Side-chain variants of a minibinder against a DUF1801 domain-containing protein

The starting design was a 92-residue minibinder that lay against its target, a DUF1801 domain-containing protein, through its first and fifth helices and a loop near each end. All structures and binding effects described here, however plausible, were computed rather than measured.

Target sequence: MRSILRPAALIETWFDNLRPEQRDLARILRALVQDASSELVQTVKWGNLMFTHEGTHAVAIVMHKDHANLQIFNGASLSDQFPELEGTGRGMRHIRFRYRYPVDEDLVREVVQACVDLMALSPRTGPGALTEEH

Starting binder sequence: MRLEEFDYYAVMFRVLDRLQKQGLYEKVVGNKKLIKKEIKKLFKEDPELKEVKEELSEEDFEKLVDMFVEDAVYSIERAVKFRRKTGVWEKQ

Predicted starting complex, target first:
């Protein structure tokens, strides 16, 4: 029978299942997310590396066939500050990365830090901290 | 509602979550037709996804379903591979 794996081993299994170019990028992004905040908990969910702040999803590393996204769950609230964020709607934005291309490390750190700071200011029971009004 | 105003990944993660909670990943892995069938079923039955569908034209809904299938097949493949290697689902 298989033993129950420790959380760190589960995270390493997620990396091991990636193609080499995906793994290289995912490790860079994970390091930058961890560098930007010590308040995030890592889990693997829906085939992705998820980061939660006090039980609420903050960011995710999502590997697609030809690119990866760093998903920012409250990114819509940050889009005025960070025009580089892509996406639409009232919640999520993302930063897109091509495999084997350089990562804008300062941007990633700044966005993740802003994401977590905003979550810490607005612990809500409703639909979210900030919404766009028209 | 216009597609450019649509929160694609919020909906996509809900779709992936509901398929996982229904235990469907291993049944549908690698099968785009079956994934599409189950996604369309979710949009008829899940209260929040039903509301999303009702705000879209039929043409836009069909486009979104095709996009969801393309993303879901890859995510589900990774999740099943993870489960088979570790013996656990991604519940951590």

On the binder's first helix, Tyr9 hydrogen-bonded to target His64 and Asn69, while Phe13, Leu16 and Asp17 gathered around target Trp46. On its fifth helix, Tyr74 and Arg78 met target Met63, and Phe82 rested on target Leu10 and Trp14. The binder's loops reached target Thr88 at one end and target Val44 at the other.

In trial 1, with Glu4 to Asp in place, predicted binding was about the same. Either acidic residue in this binder loop only grazed target Thr88 and Gly89, so shortening it probably had little to disturb. The starting design was kept.

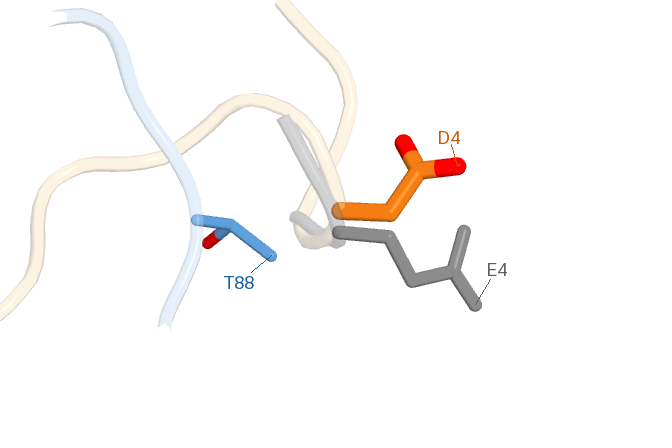
Glu4 to Asp near target Thr88, with the old side chain gray, the new one orange and target residues blue. Dashes in these pictures mark polar contacts in a single prediction; the description keeps to bonds found in a majority of the models.

Trial 2 swapped Phe13 to Tyr and Asp17 to Met, and the binder ended up far weaker in the prediction. Binder Phe13 had nestled among target Trp46, Val62, Gln71, Phe73 and Met92, a largely nonpolar pocket where a hydroxyl may be costly to bury. The variant could not be placed reliably, however, and neither swap was isolated.

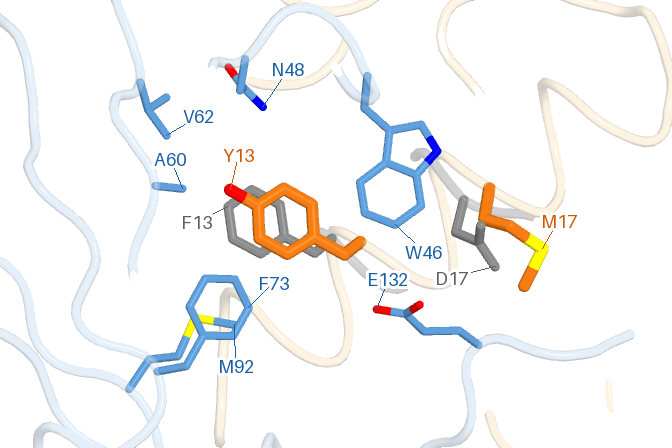
Phe13 to Tyr and Asp17 to Met, with target Trp46, Val62, Phe73 and Met92.

In trial 3, Phe13 to Leu with Gly87 to Trp made the modelled binder stick far less tightly. Again no dependable arrangement emerged. Leucine may have filled the pocket poorly, or bulky tryptophan may have strained a binder loop where glycine had made no lasting target contact.

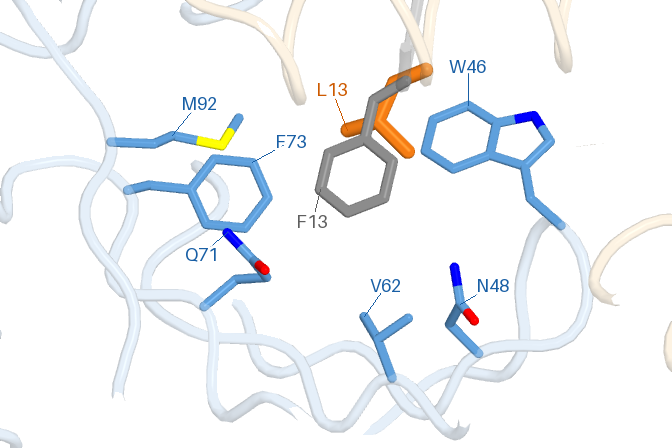
Phe13 to Leu among target Trp46, Val62, Phe73 and Met92.

Phe82 to Tyr and Glu90 to Ile, applied in trial 4, yielded a looser predicted binder. Binder Tyr82 kept the old contacts with target Leu10, Thr13, Trp14 and Val44. Binder Ile90 gave up glutamate's packing and its hydrogen bonds to the backbone of target Trp46 and Gly47, a plausible but unisolated cause.

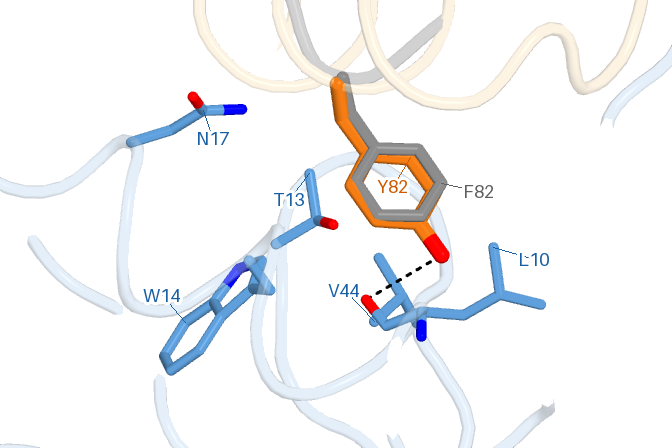
Phe82 to Tyr against target Leu10, Thr13, Trp14 and Val44.

The computed outcome for Phe6 to His in trial 5, still relative to the starting design, was a large loss. The backbone of binder Phe6 had hydrogen-bonded to target Thr88, whereas histidine merely brushed target Gly89. The side chain may therefore have mattered through how it positioned the loop.

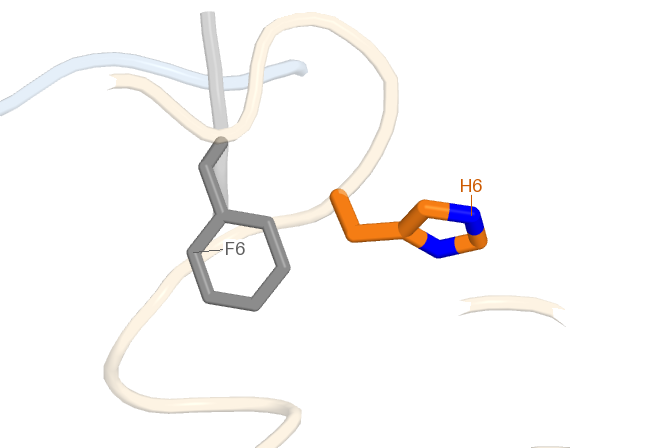
Phe6 to His, with the old binder laid onto the new pose.

Trial 6 changed Phe6 to Val and Val73 to Ala. The predicted result was an improvement, and this became the best design so far. Binder Val6 retained the backbone bond to target Thr88, position 73 still had no steady target contact, and binder Arg78 lost its bond to the backbone of target Met63. These contacts did not explain the gain.

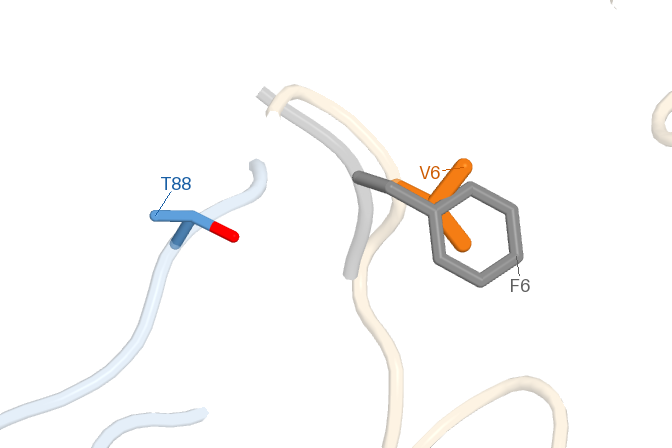
Phe6 to Val beside target Thr88.

With Glu5 to Arg and Lys85 to Gly in trial 7, the binder was expected to bind about as well as the best design so far. Position 5 stayed at the fringe. Glycine removed lysine's packing on target Thr13 and hydrogen bond to target Asn17, and the binder shifted, with no evident net cost. Neither swap was kept.

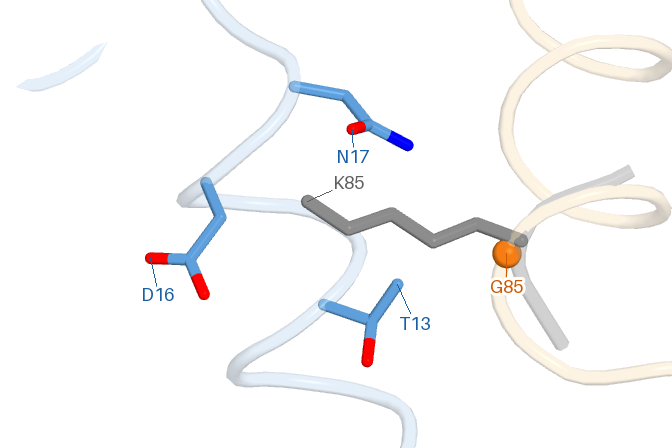
Lys85 to Gly near target Thr13, Asp16 and Asn17.

Trial 8 swapped Asp17 to Thr and ended with a far weaker predicted binder. Packing on target Trp46 gave way to a hydrogen bond, and binder Lys91 gained a backbone bond to target Val44. However, binder Phe13 lost target Val62 and binder Phe82 lost target Trp14. Threonine branches next to the backbone and suits helices poorly, which may have unsettled the fit.

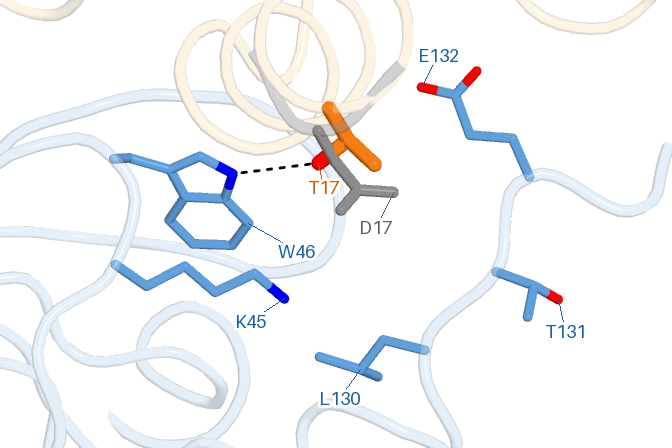
Asp17 to Thr beside target Lys45 and Trp46.

In trial 9, Arg78 to Leu made the modelled binder stick more tightly, and the swap was carried forward. Arginine had lain against target Trp14, Gly47 and Met63, bonding to the Gly47 backbone. Leucine packed against target Leu18, Gly47 and Met63, suggesting that this patch preferred a compact nonpolar group to a charge. Binder Lys91 also gained a backbone bond to target Val44.

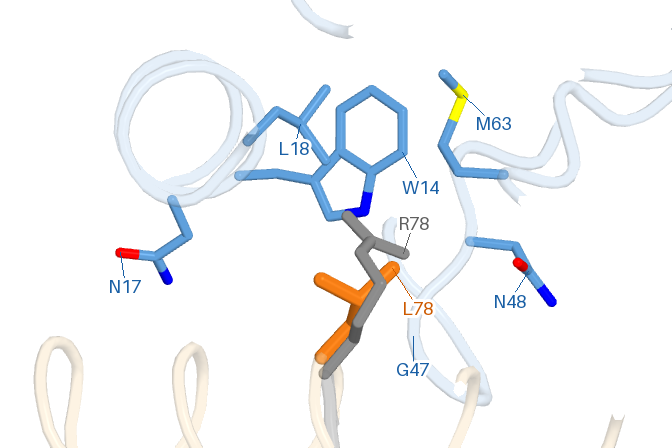
Arg78 to Leu among target Trp14, Leu18, Gly47 and Met63.

Ala10 to Gly and Lys91 to Asn, applied in trial 10, yielded roughly equivalent predicted binding and were not kept. Binder position 10 remained marginal. Asparagine still bonded to the backbone of target Val44 but no longer reached target Pro7 and Ile11, and binder Asp7 lost its bonds to target Gly91 and Met92. Why these losses cost so little was unclear.

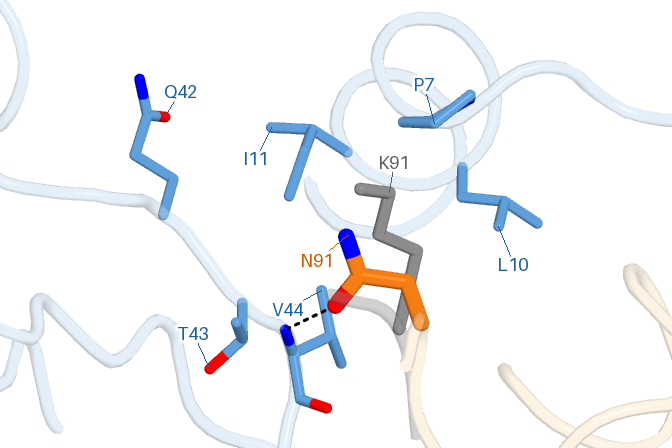
Lys91 to Asn near target Pro7, Leu10, Ile11, Thr43 and Val44.

The computed outcome for Tyr9 to Leu with Arg14 to Met in trial 11 was a large loss. Leucine still touched target Gln71 and Met92 but, lacking a hydroxyl, could not hydrogen-bond to target His64 and Asn69. Binder position 14 had no steady contact in either form, so the missing tyrosine was the likelier, though unproven, cause.

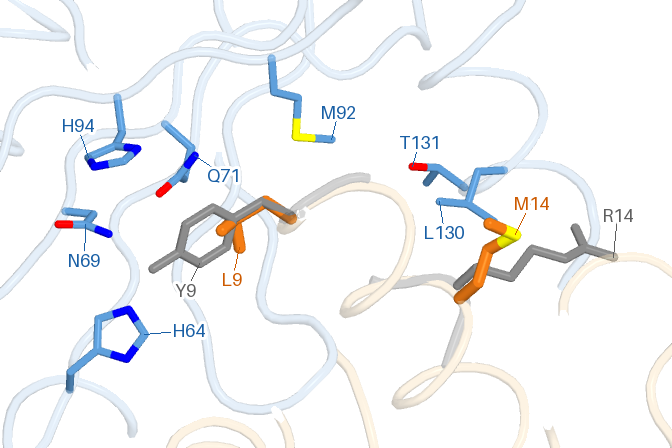
Tyr9 to Leu and Arg14 to Met, with target His64, Asn69, Gln71 and Met92.

Trial 12 changed Glu90 to Thr and Lys91 to Phe. Predicted binding improved, and both swaps entered the best design so far. Threonine traded a salt bridge with target Lys45 for a hydrogen bond to the backbone of target Val44. Phenylalanine covered target Pro7, Leu10, Ile11 and Val44, as lysine had, and now packed against and backbone-bonded to target Thr43. A ring plausibly suited this nonpolar surface, although the gain belonged to the pair.

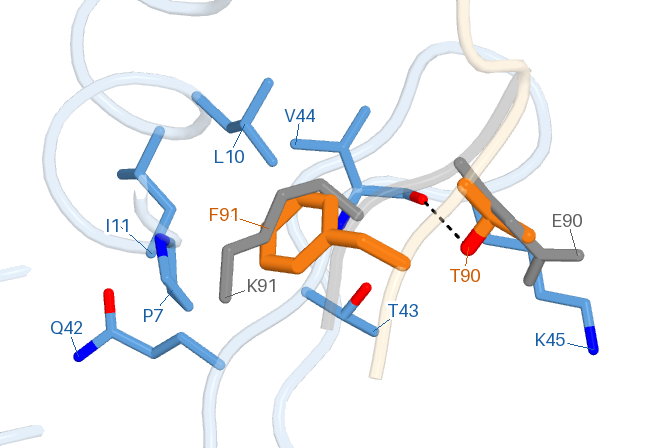
Lys91 to Phe and Glu90 to Thr, with target Pro7, Leu10, Ile11, Thr43, Val44 and Lys45.

With Asp17 to Asn in trial 13, expected binding was about unchanged, and aspartate stayed. Both side chains packed against and hydrogen-bonded to target Trp46, which binder Ala79 now touched too. Shape and polarity seemed to matter more here than charge.

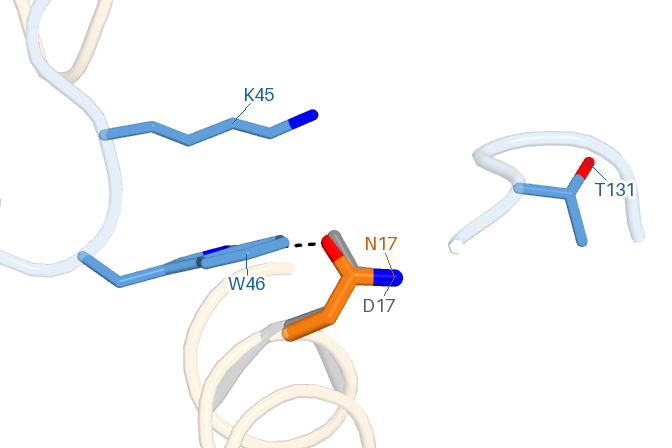
Asp17 to Asn beside target Lys45 and Trp46.

Trial 14 swapped Val6 to Tyr and Ser75 to Trp, leaving a far weaker predicted binder. Tyrosine, like histidine earlier, lost the backbone bond to target Thr88. Tryptophan reached target Val62, Met63 and His64 from a previously marginal position, but binder Phe13 lost target Val62 and binder Asp17 lost its bond to target Trp46. Either a displaced loop or crowding could have been responsible.

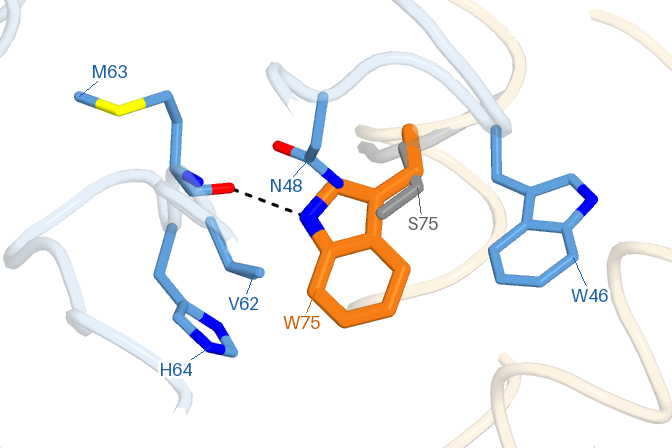
Ser75 to Trp near target Trp46, Val62, Met63 and His64.

In trial 15, Lys32 to Pro with Val88 to Lys left the modelled binder sticking much as before, and neither was kept. Proline removed a positive charge near target Lys65, binder position 88 moved from target Ser3 to Leu10, and binder Thr86 lost its bond to target Ser3. Any relief of repulsion was apparently small or offset.

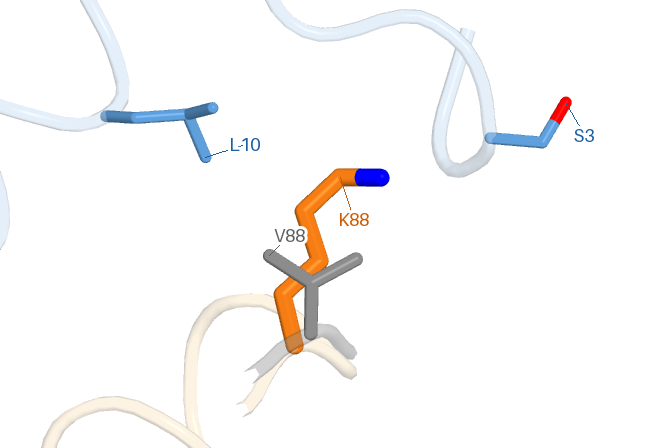
Val88 to Lys near target Ser3 and Leu10.

Val6 to Leu and Leu16 to Tyr, applied in trial 16, yielded a predicted match for the best design so far, which stood. Leucine preserved the backbone bond to target Thr88, and tyrosine still leaned on target Trp46. Binder Gln20 replaced Asp17 in hydrogen-bonding to that tryptophan, perhaps an even exchange.

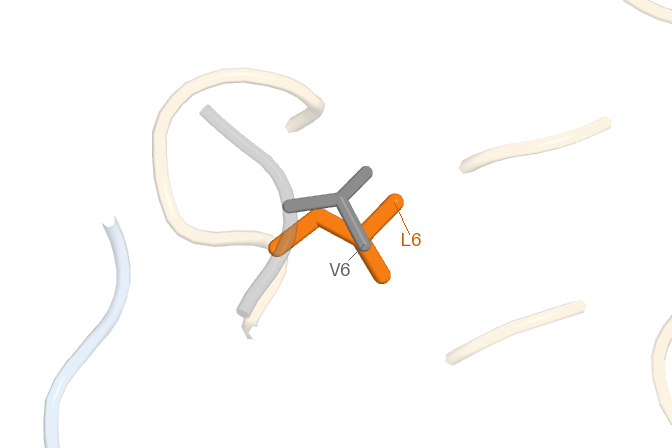
Val6 to Leu in the binder.

The computed outcome for Lys85 to Ile in trial 17 was essentially no change, and lysine stayed. Both residues rested on target Thr13. Together with the earlier glycine variant, this suggested a tolerant position.

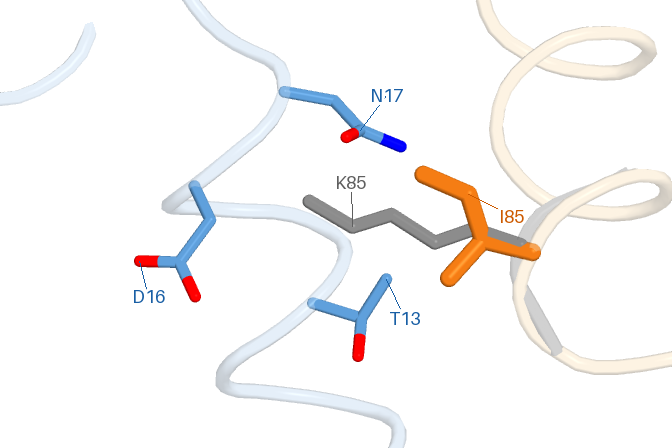
Lys85 to Ile near target Thr13, Asp16 and Asn17.

Trial 18 changed Asp17 to Val and Thr86 to Lys. The predicted result was a steep decline. Valine, branched like threonine, touched target Trp46 without hydrogen-bonding to it. Lysine kept target Leu5 and Leu10 but lost target Ser3 and Thr13, and nearby binder Thr90 lost its bond to target Val44. Either swap could have contributed.

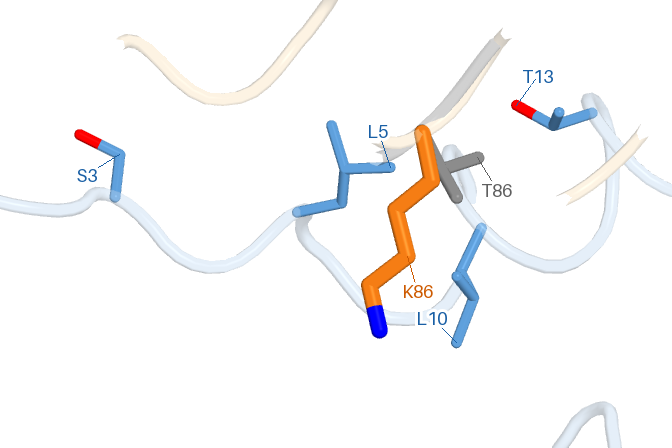
Thr86 to Lys among target Ser3, Leu5, Leu10 and Thr13.

The best design overall came from trial 12 and carried Phe6 to Val, Val73 to Ala, Arg78 to Leu, Glu90 to Thr and Lys91 to Phe. It was predicted to bind far better than the start, with a confidently modelled interface.

Final binder sequence: MRLEEVDYYAVMFRVLDRLQKQGLYEKVVGNKKLIKKEIKKLFKEDPELKEVKEELSEEDFEKLVDMFVEDAAYSIELAVKFRRKTGVWTFQ

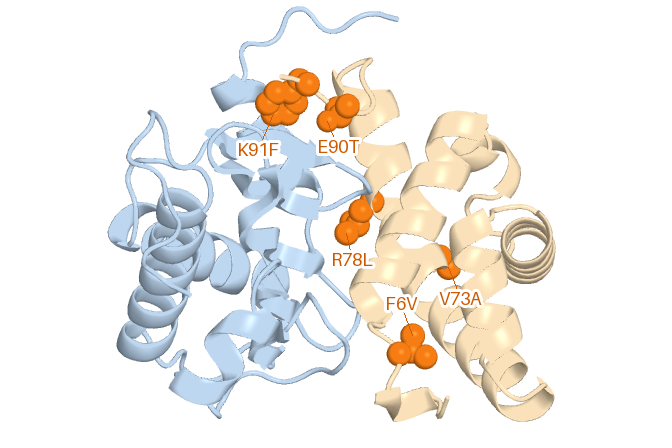
The final complex, with the target pale blue, the binder pale orange and side chains that differ from the start as orange spheres.

Overall, the predictions favored nonpolar binder side chains on the target's nonpolar patches: Phe13 by target Trp46 and Phe73, Leu78 by target Leu18, Phe82 by target Trp14, and Phe91, paired with Thr90, by target Pro7 and Ile11. They also favored polar anchors, namely binder Tyr9 bonding to target His64 and Asn69, and Asp or Asn at binder position 17 beside target Trp46. Val or Leu at binder position 6 kept the backbone bonded to target Thr88, while binder positions 4 and 85 tolerated change. The clearest things to avoid in the binder were His6 and Thr17. Replacing Tyr9 or Phe13, or introducing Tyr6, Val17, Trp75, Lys86 or Ile90, also looked unfavorable, although each was tested only alongside another swap.